# Reading an antibody interface with a Salinimonas Hpt domain

The surface this antibody covers is mostly helical, with a hydrophobic stretch bordered by charged side chains and an exposed loop methionine. It belongs to an Hpt domain-containing protein from Salinimonas, of which the sequence may be a single domain.

Target: MSDTPITFNREGALQRLMNNETLLNRILEIFFGQAETRLSDIRQDIQQGRYSDAQATTHGLKGSAGEVGAERLHRCLGDLEKALKENSAQAEELYKVAVVEYQQFSQQAR

Starting antibody Fv: VH: EVQLQQSGTVLARPGASVKMSCEASGYTFTSFIIHWVKQRPGQGLEWIGAISPGNGLTSYIQKFKGKAKLTAVTSTTSVYMELSSLTNEDSAVYYCTLFDDYPFEDYWGQGTLVTVSA VL: EIVLTQSPVTLSVTPGDSVSLSCRASRDIEYYLHWFQQTSHESPRLLIKYADTLQSGIPSRFSGSGSGTDFTLSINSVETEDFGMYFCQQSVEYPYTFGGGTKLEIK

The two are predicted to dock like this:
């Protein structure tokens, strides 16, 4: 892999928005307004064995993370989604990693 | 509901200029980037450029610098593209679009057909 | 400018076949690669965003994979409505660029 994902690629996200800082801030507000609920839903679905439902929510959150430049979180959510598709016991550990990466992203982007 | 409504078909002669419009509705006009894409008959898609109505900044691919000019008018929530010094190579459908925008949807105008003939 | 090279240019198949379409980038674009479909006469529409994320409303027979410079769009069991053009597009930096397209046609 020639690229190394970082917690928040702010410069990349801003450049993709043509340096519109107001737009970036609005997109981040929408992301944060939804992300914690989605993470909670994923956890509940994993705990209840509803891996298909958890996978669907993870898929949506992964897309959101990609758009805001949360590169490490995006990668972790991809790994979690794969584990959920495969009904892997690793899903619980990968969920914990995703929460850590979300918190790191939140500290840098808020 | 987000909609992009483009202006109608243009018949033009070589050397002329054309200005086409893309009227946006169903979202906050200054919150998104509008992109323009060219497609000649039976050909692929070419990205022309983009405009951020919120700050007025534009970006163009090198091929279209000096050829295309993007402007935005907030009061009518419209973006315009002017193509200058038309040639037969400019005969194409031109789309305005929102893609990679939050919340994860793409929206395309219906396209504006430009025909340049001697 | 980042060049995206799609192959094959044309792919002739019968409904029910499974296919893979390739997109290669001239530089590492991480996961900022998207796939669009354009059937017969309409505006393109997004199928896959960020290399492997299926857009809402797109049938699950479509999937994407890859990262860096090599990307694949897969269609499991092609249906008659799938024939048309497929384009990849990068959004890692301006200017955005499209691949040359792959035509999926009935044989």
């Amino acid at each position: 892999m020639s690229d190394t994902p970082i917690t928040f690629n702010r410069e990349g996200a801003l450049q993709r928005l043509m340096n519109n800082e107001t737009l970036l801030n609005r997109i981040l507000e929408i992301f944060f307004g939804q992300a914690e609920t989605r993470l909670s839903d994923i956890r509940q679905d994993i705990q209840q064995g509803r891996y298909s439902d958890a996978q669907a929510t993870t898929h949506g959150l992964k897309g959101s993370a990609g758009e805001v430049g949360a590169e490490r979180l995006h990668r972790c959510l991809g790994d979690l989604e794969k584990a959920l598709k495969e009904n892997s016991a690793q899903a619980e550990e990968l969920y914990k990693v995703a929460v850590v990466e979300y918190q790191q992203f939140s500290q840098q982007a808020r | 509901e987000v909609q992009l409504q483009q202006s109608g078909t243009v018949l033009a002669r070589p050397g002329a200029s054309v200005k086409m419009s893309c009227e946006a509705s169903g979202y906050t006009f200054t919150s998104f980037i509008i992109h323009w894409v060219k497609q000649r008959p039976g050909q692929g898609l070419e990205w022309i450029g983009a405009i951020s109505p919120g700050n007025g900044l534009t970006s163009y691919i090198q091929k279209f610098k000096g050829k295309a000019k993007l402007t935005a008018v907030t009061s009518t929530t419209s973006v315009y593209m002017e193509l200058s010094s038309l040639t037969n190579e400019d005969s194409a459908v031109y789309y305005c679009t929102l893609f990679d925008d939050y919340p994860f949807e793409d929206y395309w105008g219906q396209g504006t057909l430009v025909t340049v003939s001697a | 400018e980042i060049v995206l090279t799609q192959s094959p240019v044309t792919l002739s198949v019968t409904p029910g076949d499974s296919v893979s379409l390739s997109c290669r980038a001239s530089r590492d674009i991480e996961y900022y690669l998207h796939w669009f479909q354009q059937t017969s006469h309409e505006s393109p529409r997004l199928l896959i965003k960020y290399a492997d994320t299926l857009q809402s409303g797109i049938p699950s027979r479509f999937s994407g994979s890859g990262s860096g410079t090599d990307f694949t769009l897969s269609i499991n069991s092609v249906e008659t409505e799938d024939f048309g053009m497929y384009f990849c597009q990068q959004s890692v930096e301006y200017p955005y660029t499209f691949g040359g397209g792959t035509k999926l046609e009935i044989k």

HC and LC mark the binder's heavy and light chains, and residues without either label are the target's. Numbering is sequential along each chain. All structures and binding effects here come from computation rather than experiment.

## LC tyrosine 31 to phenylalanine and LC aspartate 52 to serine

Q: What follows from removing a hydroxyl in CDR-L1 and a charge in CDR-L2?

A: The pair is predicted to weaken binding greatly, so the start remains the running best. There, LC Tyr31 rests against Gly66, Glu71 and His74, and LC Asp52 forms a salt bridge with Lys62. The variant cannot be placed reliably. Losing the bridge is a plausible cause, though neither substitution is isolated.

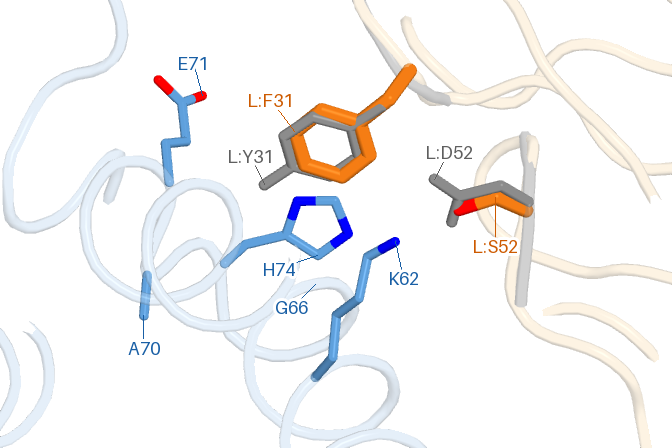
LC tyrosine 31 to phenylalanine and LC aspartate 52 to serine on the earlier pose, with old side chains gray, new ones orange, and target residues including Lys62 and Glu71 blue. Here and below, any dashes link polar atoms that lie close in one sampled model; the discussion ignores those that don't recur across predictions.

## HC leucine 57 to lysine and HC tyrosine 102 to leucine

Q: How does a charge in CDR-H2 combine with a smaller side chain in CDR-H3?

A: Predicted binding is about unchanged, and neither substitution is kept. HC Tyr102 touches Ile27, Ile30, Phe31, Ser64 and Glu67 and hydrogen-bonds to Gln34, whereas leucine only grazes Glu67. HC Phe104 also loses Glu67. In possible compensation, HC Lys57 meets Met18 more fully than leucine does, and LC Asp28 no longer sits near the like-charged Asp3.

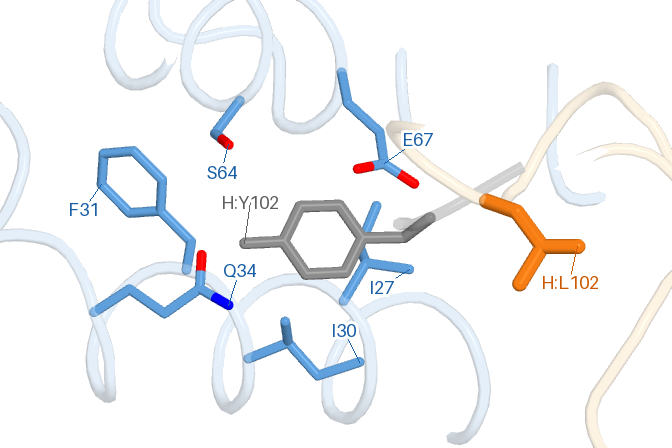
HC tyrosine 102 to leucine, with Ile27, Ile30, Gln34 and Glu67.

## HC serine 31 to lysine and LC tyrosine 31 to glutamate

Q: What does a new charge in each chain's first CDR do?

A: Together they are expected to hurt, and both are dropped. The pose is uncertain, but repulsion may contribute: lysine replaces a serine hydrogen-bonded to Arg26, and glutamate replaces a ring lying against Glu71.

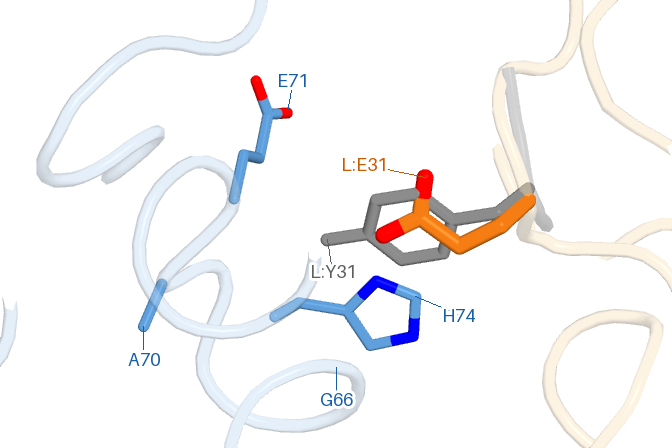
LC tyrosine 31 to glutamate on the earlier pose, with Gly66, Glu71 and His74.

## HC tyrosine 102 to leucine and LC tyrosine 32 to aspartate

Q: What if the CDR-H3 leucine comes with an acid in CDR-L1?

A: This variant is a poorer predicted binder and is set aside. LC Tyr32 leans on Arg16 and hydrogen-bonds to Glu71, which aspartate might repel. The leucine's earlier neutral pairing points toward the aspartate, but without a dependable pose this remains an inference.

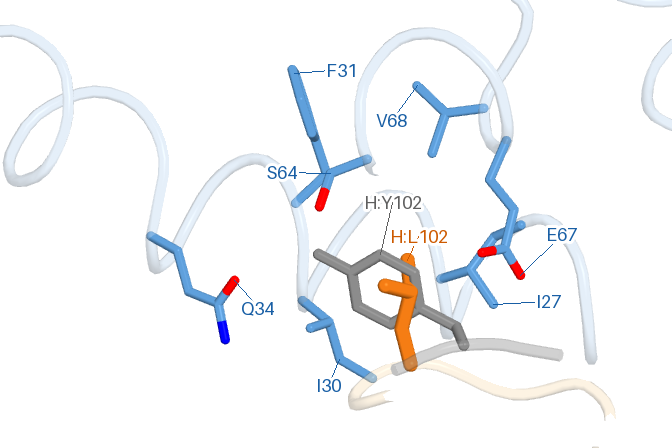
HC tyrosine 102 to leucine, with Ile27, Phe31, Ser64 and Val68.

## HC serine 31 to leucine and HC aspartate 101 to tyrosine

Q: How do larger, less polar residues fare in CDR-H1 and CDR-H3?

A: The design is predicted to bind more tightly and becomes the running best. HC Leu31 trades serine's hydrogen bond to Arg26 for packing against Thr22 and Leu23. HC Tyr101, like the aspartate, only brushes Glu67, but brings no negative charge. Either added nonpolar burial or reduced repulsion could explain the gain.

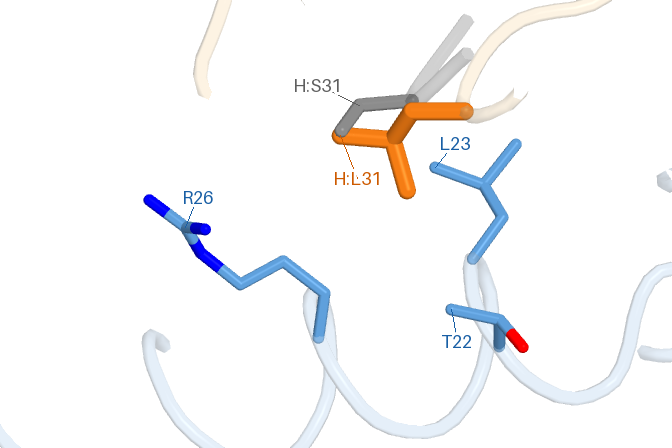
HC serine 31 to leucine, with Thr22, Leu23 and Arg26.

## HC asparagine 55 to serine

Q: Does shortening this polar CDR-H2 side chain matter?

A: It is predicted to weaken binding, so asparagine stays. Both residues hydrogen-bond to the backbone of Met18, and the contacts do not explain the difference.

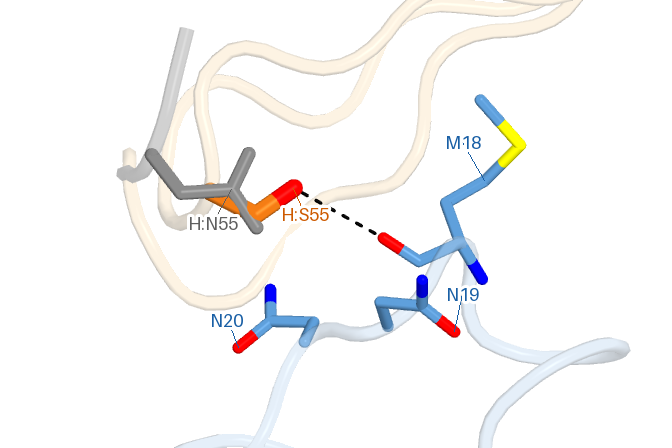
HC asparagine 55 to serine, with Met18, Asn19 and Asn20.

## HC serine 52 to lysine and LC serine 91 to glutamine

Q: What happens when serines in CDR-H2 and CDR-L3 become longer residues?

A: The result is a far poorer predicted binder, and the running best stands. HC Ser52 sits against Met18, while LC Ser91 skims Arg16. No reliable pose emerges, but either longer side chain could crowd this part of the target.

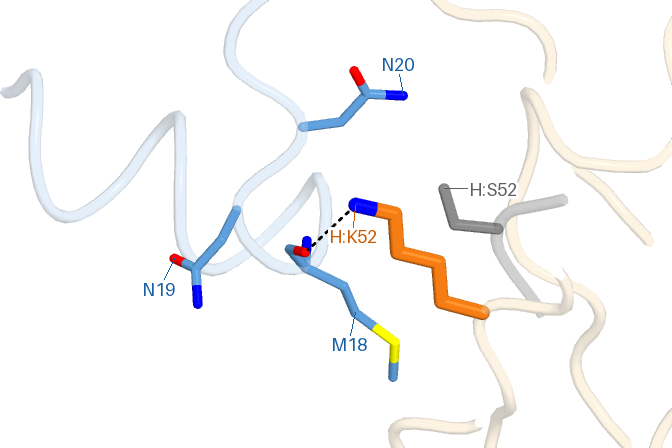
HC serine 52 to lysine, with Met18, Asn19 and Asn20.

## HC alanine 50 to methionine and HC tyrosine 102 to phenylalanine

Q: What comes of adding bulk in CDR-H2 while removing a hydroxyl in CDR-H3?

A: This step is expected to hurt badly and is not kept. HC Ala50 lightly touches Met18, so methionine may lack room. Phenylalanine also cannot make HC Tyr102's hydrogen bond to Gln34. With the pose unresolved, either explanation is possible.

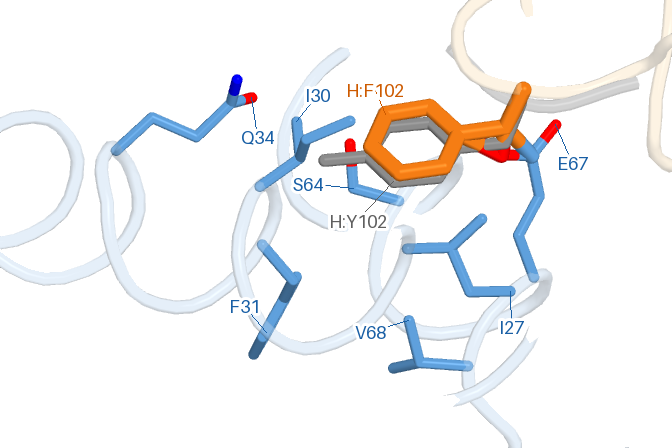
HC tyrosine 102 to phenylalanine, with Ile27, Ile30, Gln34 and Glu67.

## LC tyrosine 32 to phenylalanine and LC valine 92 to leucine

Q: How do conservative substitutions in CDR-L1 and CDR-L3 compare with the running best?

A: Expected binding stays level, and neither is carried forward. LC Tyr32 now hydrogen-bonds to Arg16 as well as packing against it, and phenylalanine keeps only the packing. LC Leu92, like valine, scarcely reaches Arg16. New packing of HC Leu57 against Met18 and a hydrogen bond from LC Tyr50 to Glu67 may offset the lost bond.

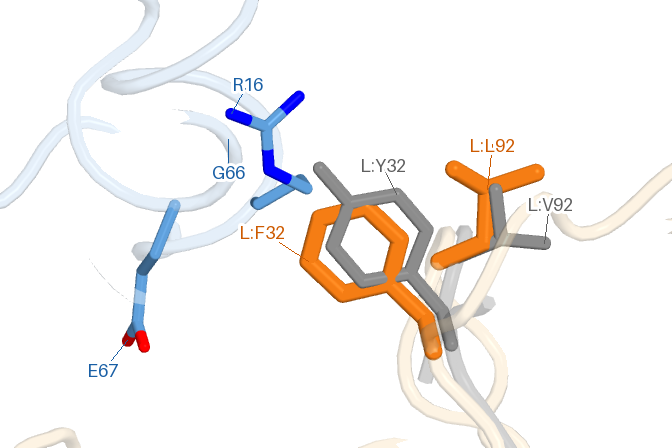
LC tyrosine 32 to phenylalanine and LC valine 92 to leucine, with Arg16, Glu67 and the old binder laid onto the new pose.

## HC serine 52 to histidine and LC aspartate 28 to glutamate

Q: What do a ring in CDR-H2 and a longer acid in CDR-L1 bring?

A: The variant is predicted to bind much more weakly and is discarded. Its placement is uncertain, but glutamate retains the charge that LC Asp28 holds near Asp3, and histidine adds bulk where serine meets Met18. Both enlargements of HC Ser52 accompany large losses, suggesting limited room, although neither is tested alone.

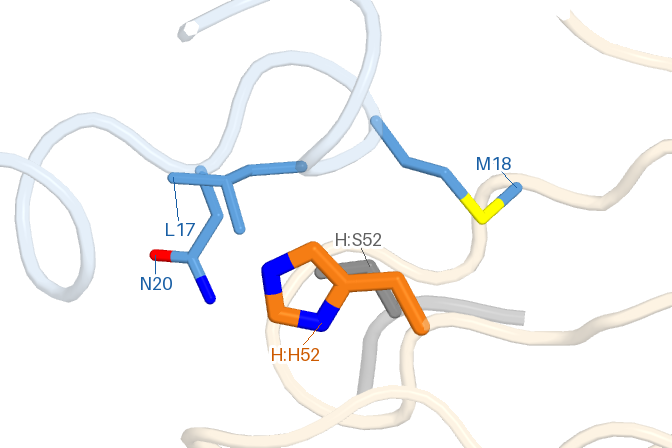
HC serine 52 to histidine, with Leu17, Met18 and Asn20.

## HC phenylalanine 99 to tyrosine

Q: What does an added hydroxyl do near the base of CDR-H3?

A: It is expected to help, and it joins the running best. Neither residue touches the target steadily, and HC Tyr102 loses its packing against Phe31 and Ser64. The contacts leave the gain unexplained, though a change in loop shape is conceivable.

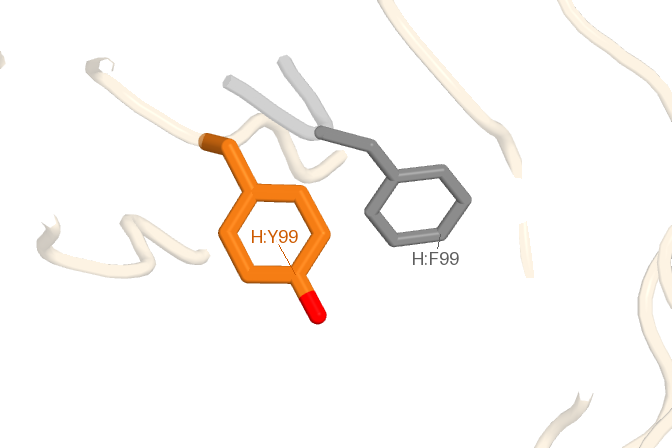
HC phenylalanine 99 to tyrosine, with no target residue near enough to draw.

## HC tyrosine 102 to phenylalanine and LC glutamate 30 to tryptophan

Q: What if the CDR-H3 phenylalanine is paired with a large aromatic in CDR-L1?

A: The pair is predicted to strengthen binding, and both are kept. HC Tyr102 by now packs only against Ile30, while phenylalanine also reaches Ile27 and Ser64. LC Trp30 replaces an acid close to Glu71 with a broad ring lying against Thr4, Pro5 and Glu71. Extra packing and relief of repulsion may both contribute. This also hints that HC Met50 caused the loss in the earlier phenylalanine pairing, though the background differs.

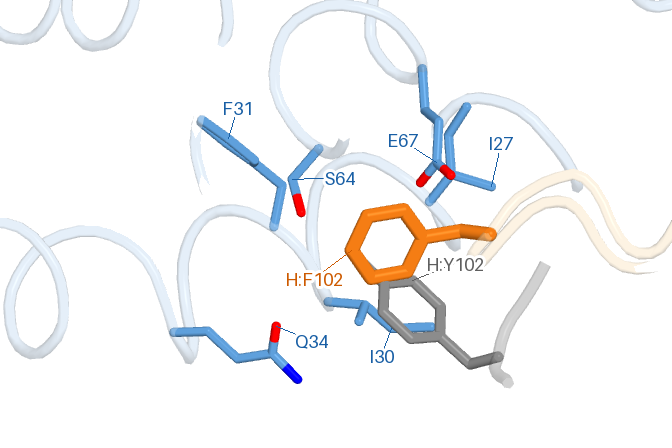
HC tyrosine 102 to phenylalanine, with Ile27, Ile30, Ser64 and the old binder laid onto the new pose.

## HC tyrosine 101 to aspartate and LC tyrosine 94 to isoleucine

Q: How does the design respond to replacing rings in both third CDRs?

A: It becomes a much poorer predicted binder, so both tyrosines stay. In the running best, HC Tyr101 now nestles against Leu17, Leu23 and Ile27, whereas aspartate only skims Leu23, Ile27 and Glu67. LC Ile94 still touches Met18 but loses tyrosine's packing against Arg16 and its hydrogen bond to that residue's backbone.

Elsewhere, HC Phe104 loses Glu67 and LC Tyr50 loses Gly66. New contacts from LC Trp30 to Asp3 and LC Asp52 to His59 apparently do not compensate.

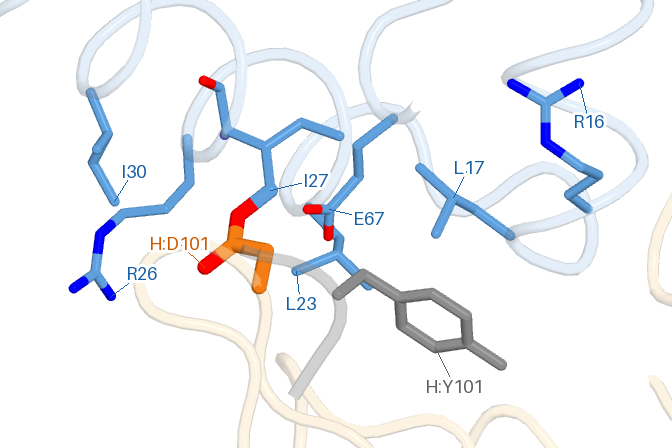
HC tyrosine 101 to aspartate, with Leu17, Leu23, Ile27 and Glu67.

## HC proline 53 to alanine

Q: What is the effect of a more flexible backbone in CDR-H2?

A: The substitution is expected to hurt, and proline stays. Neither residue makes lasting target contact, so the effect is probably indirect. LC Lys49 loses its salt bridge with Glu67 and LC Tyr50 its packing against Gly66. These losses may outweigh new hydrogen bonds from LC Tyr31 and LC Tyr32 to the Gly66 backbone and new packing of LC Asp52 against His59.

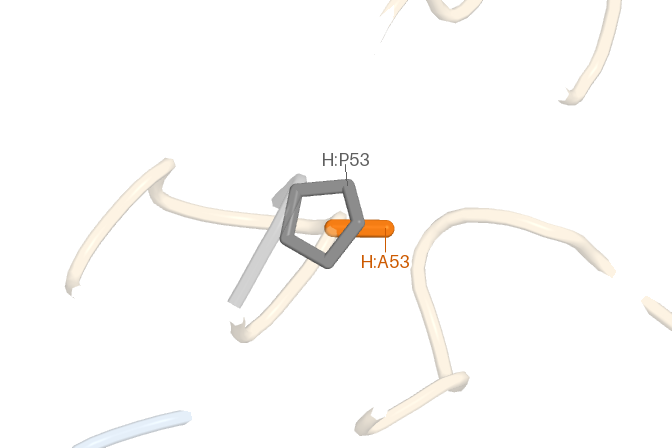
HC proline 53 to alanine, with no target residue near enough to draw.

## HC isoleucine 33 to tyrosine and HC asparagine 55 to aspartate

Q: How do an aromatic in CDR-H1 and an acid in CDR-H2 fare?

A: They are predicted to weaken binding sharply and are dropped. HC Ile33 fits against Leu17, Met18 and Leu23, where tyrosine may be too large. HC Asn55 hydrogen-bonds to the Met18 backbone, and aspartate lacks its donor group. The variant has no trustworthy pose to support either explanation.

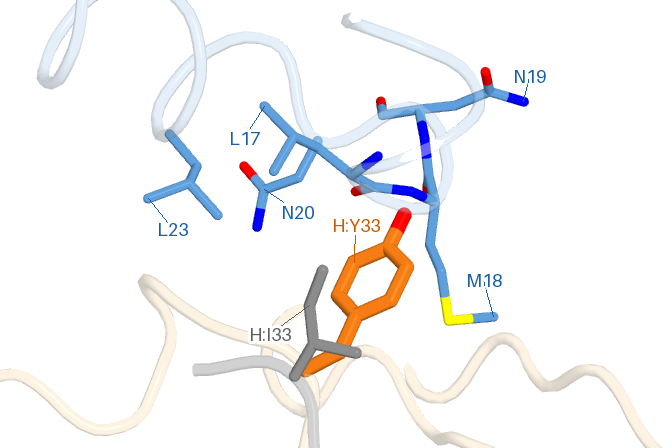
HC isoleucine 33 to tyrosine on the earlier pose, with Leu17, Met18 and Leu23.

## What this target wants from a binder

The overall best design carries HC Leu31, HC Tyr99, HC Tyr101, HC Phe102 and LC Trp30. It is a far better predicted binder than the start, with moderate confidence in its modelled interface.

Best design: VH: EVQLQQSGTVLARPGASVKMSCEASGYTFTLFIIHWVKQRPGQGLEWIGAISPGNGLTSYIQKFKGKAKLTAVTSTTSVYMELSSLTNEDSAVYYCTLYDYFPFEDYWGQGTLVTVSA VL: EIVLTQSPVTLSVTPGDSVSLSCRASRDIWYYLHWFQQTSHESPRLLIKYADTLQSGIPSRFSGSGSGTDFTLSINSVETEDFGMYFCQQSVEYPYTFGGGTKLEIK

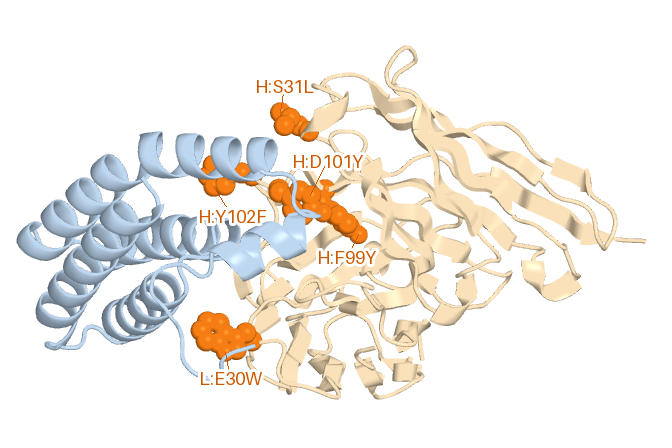
The whole complex, with the target pale blue, the binder pale orange and the substituted side chains as orange spheres.

The predictions favor nonpolar and aromatic side chains over Leu17, Leu23, Ile27 and Ile30, supplied by HC Leu31, HC Ile33, HC Tyr101 and HC Phe102. Around Met18, they favor small residues, HC Ala50 and HC Ser52, and the amide of HC Asn55. LC Tyr32 and LC Tyr94 hold Arg16 with rings and hydrogen bonds, while HC Pro53 and HC Tyr99 appear to help indirectly.

Around Gly66, Glu67 and Glu71, the preference is for uncharged aromatics: LC Trp30, LC Tyr31, LC Tyr50 and HC Phe104. Salt bridges join LC Lys49 to Glu67 and LC Asp52 to Lys62.

Although most of the evidence comes from paired substitutions, the predictions argue against crowding Met18, placing acids beside Glu67 or Glu71 or a base beside Arg26, and removing the rings of HC Tyr101 and LC Tyr94.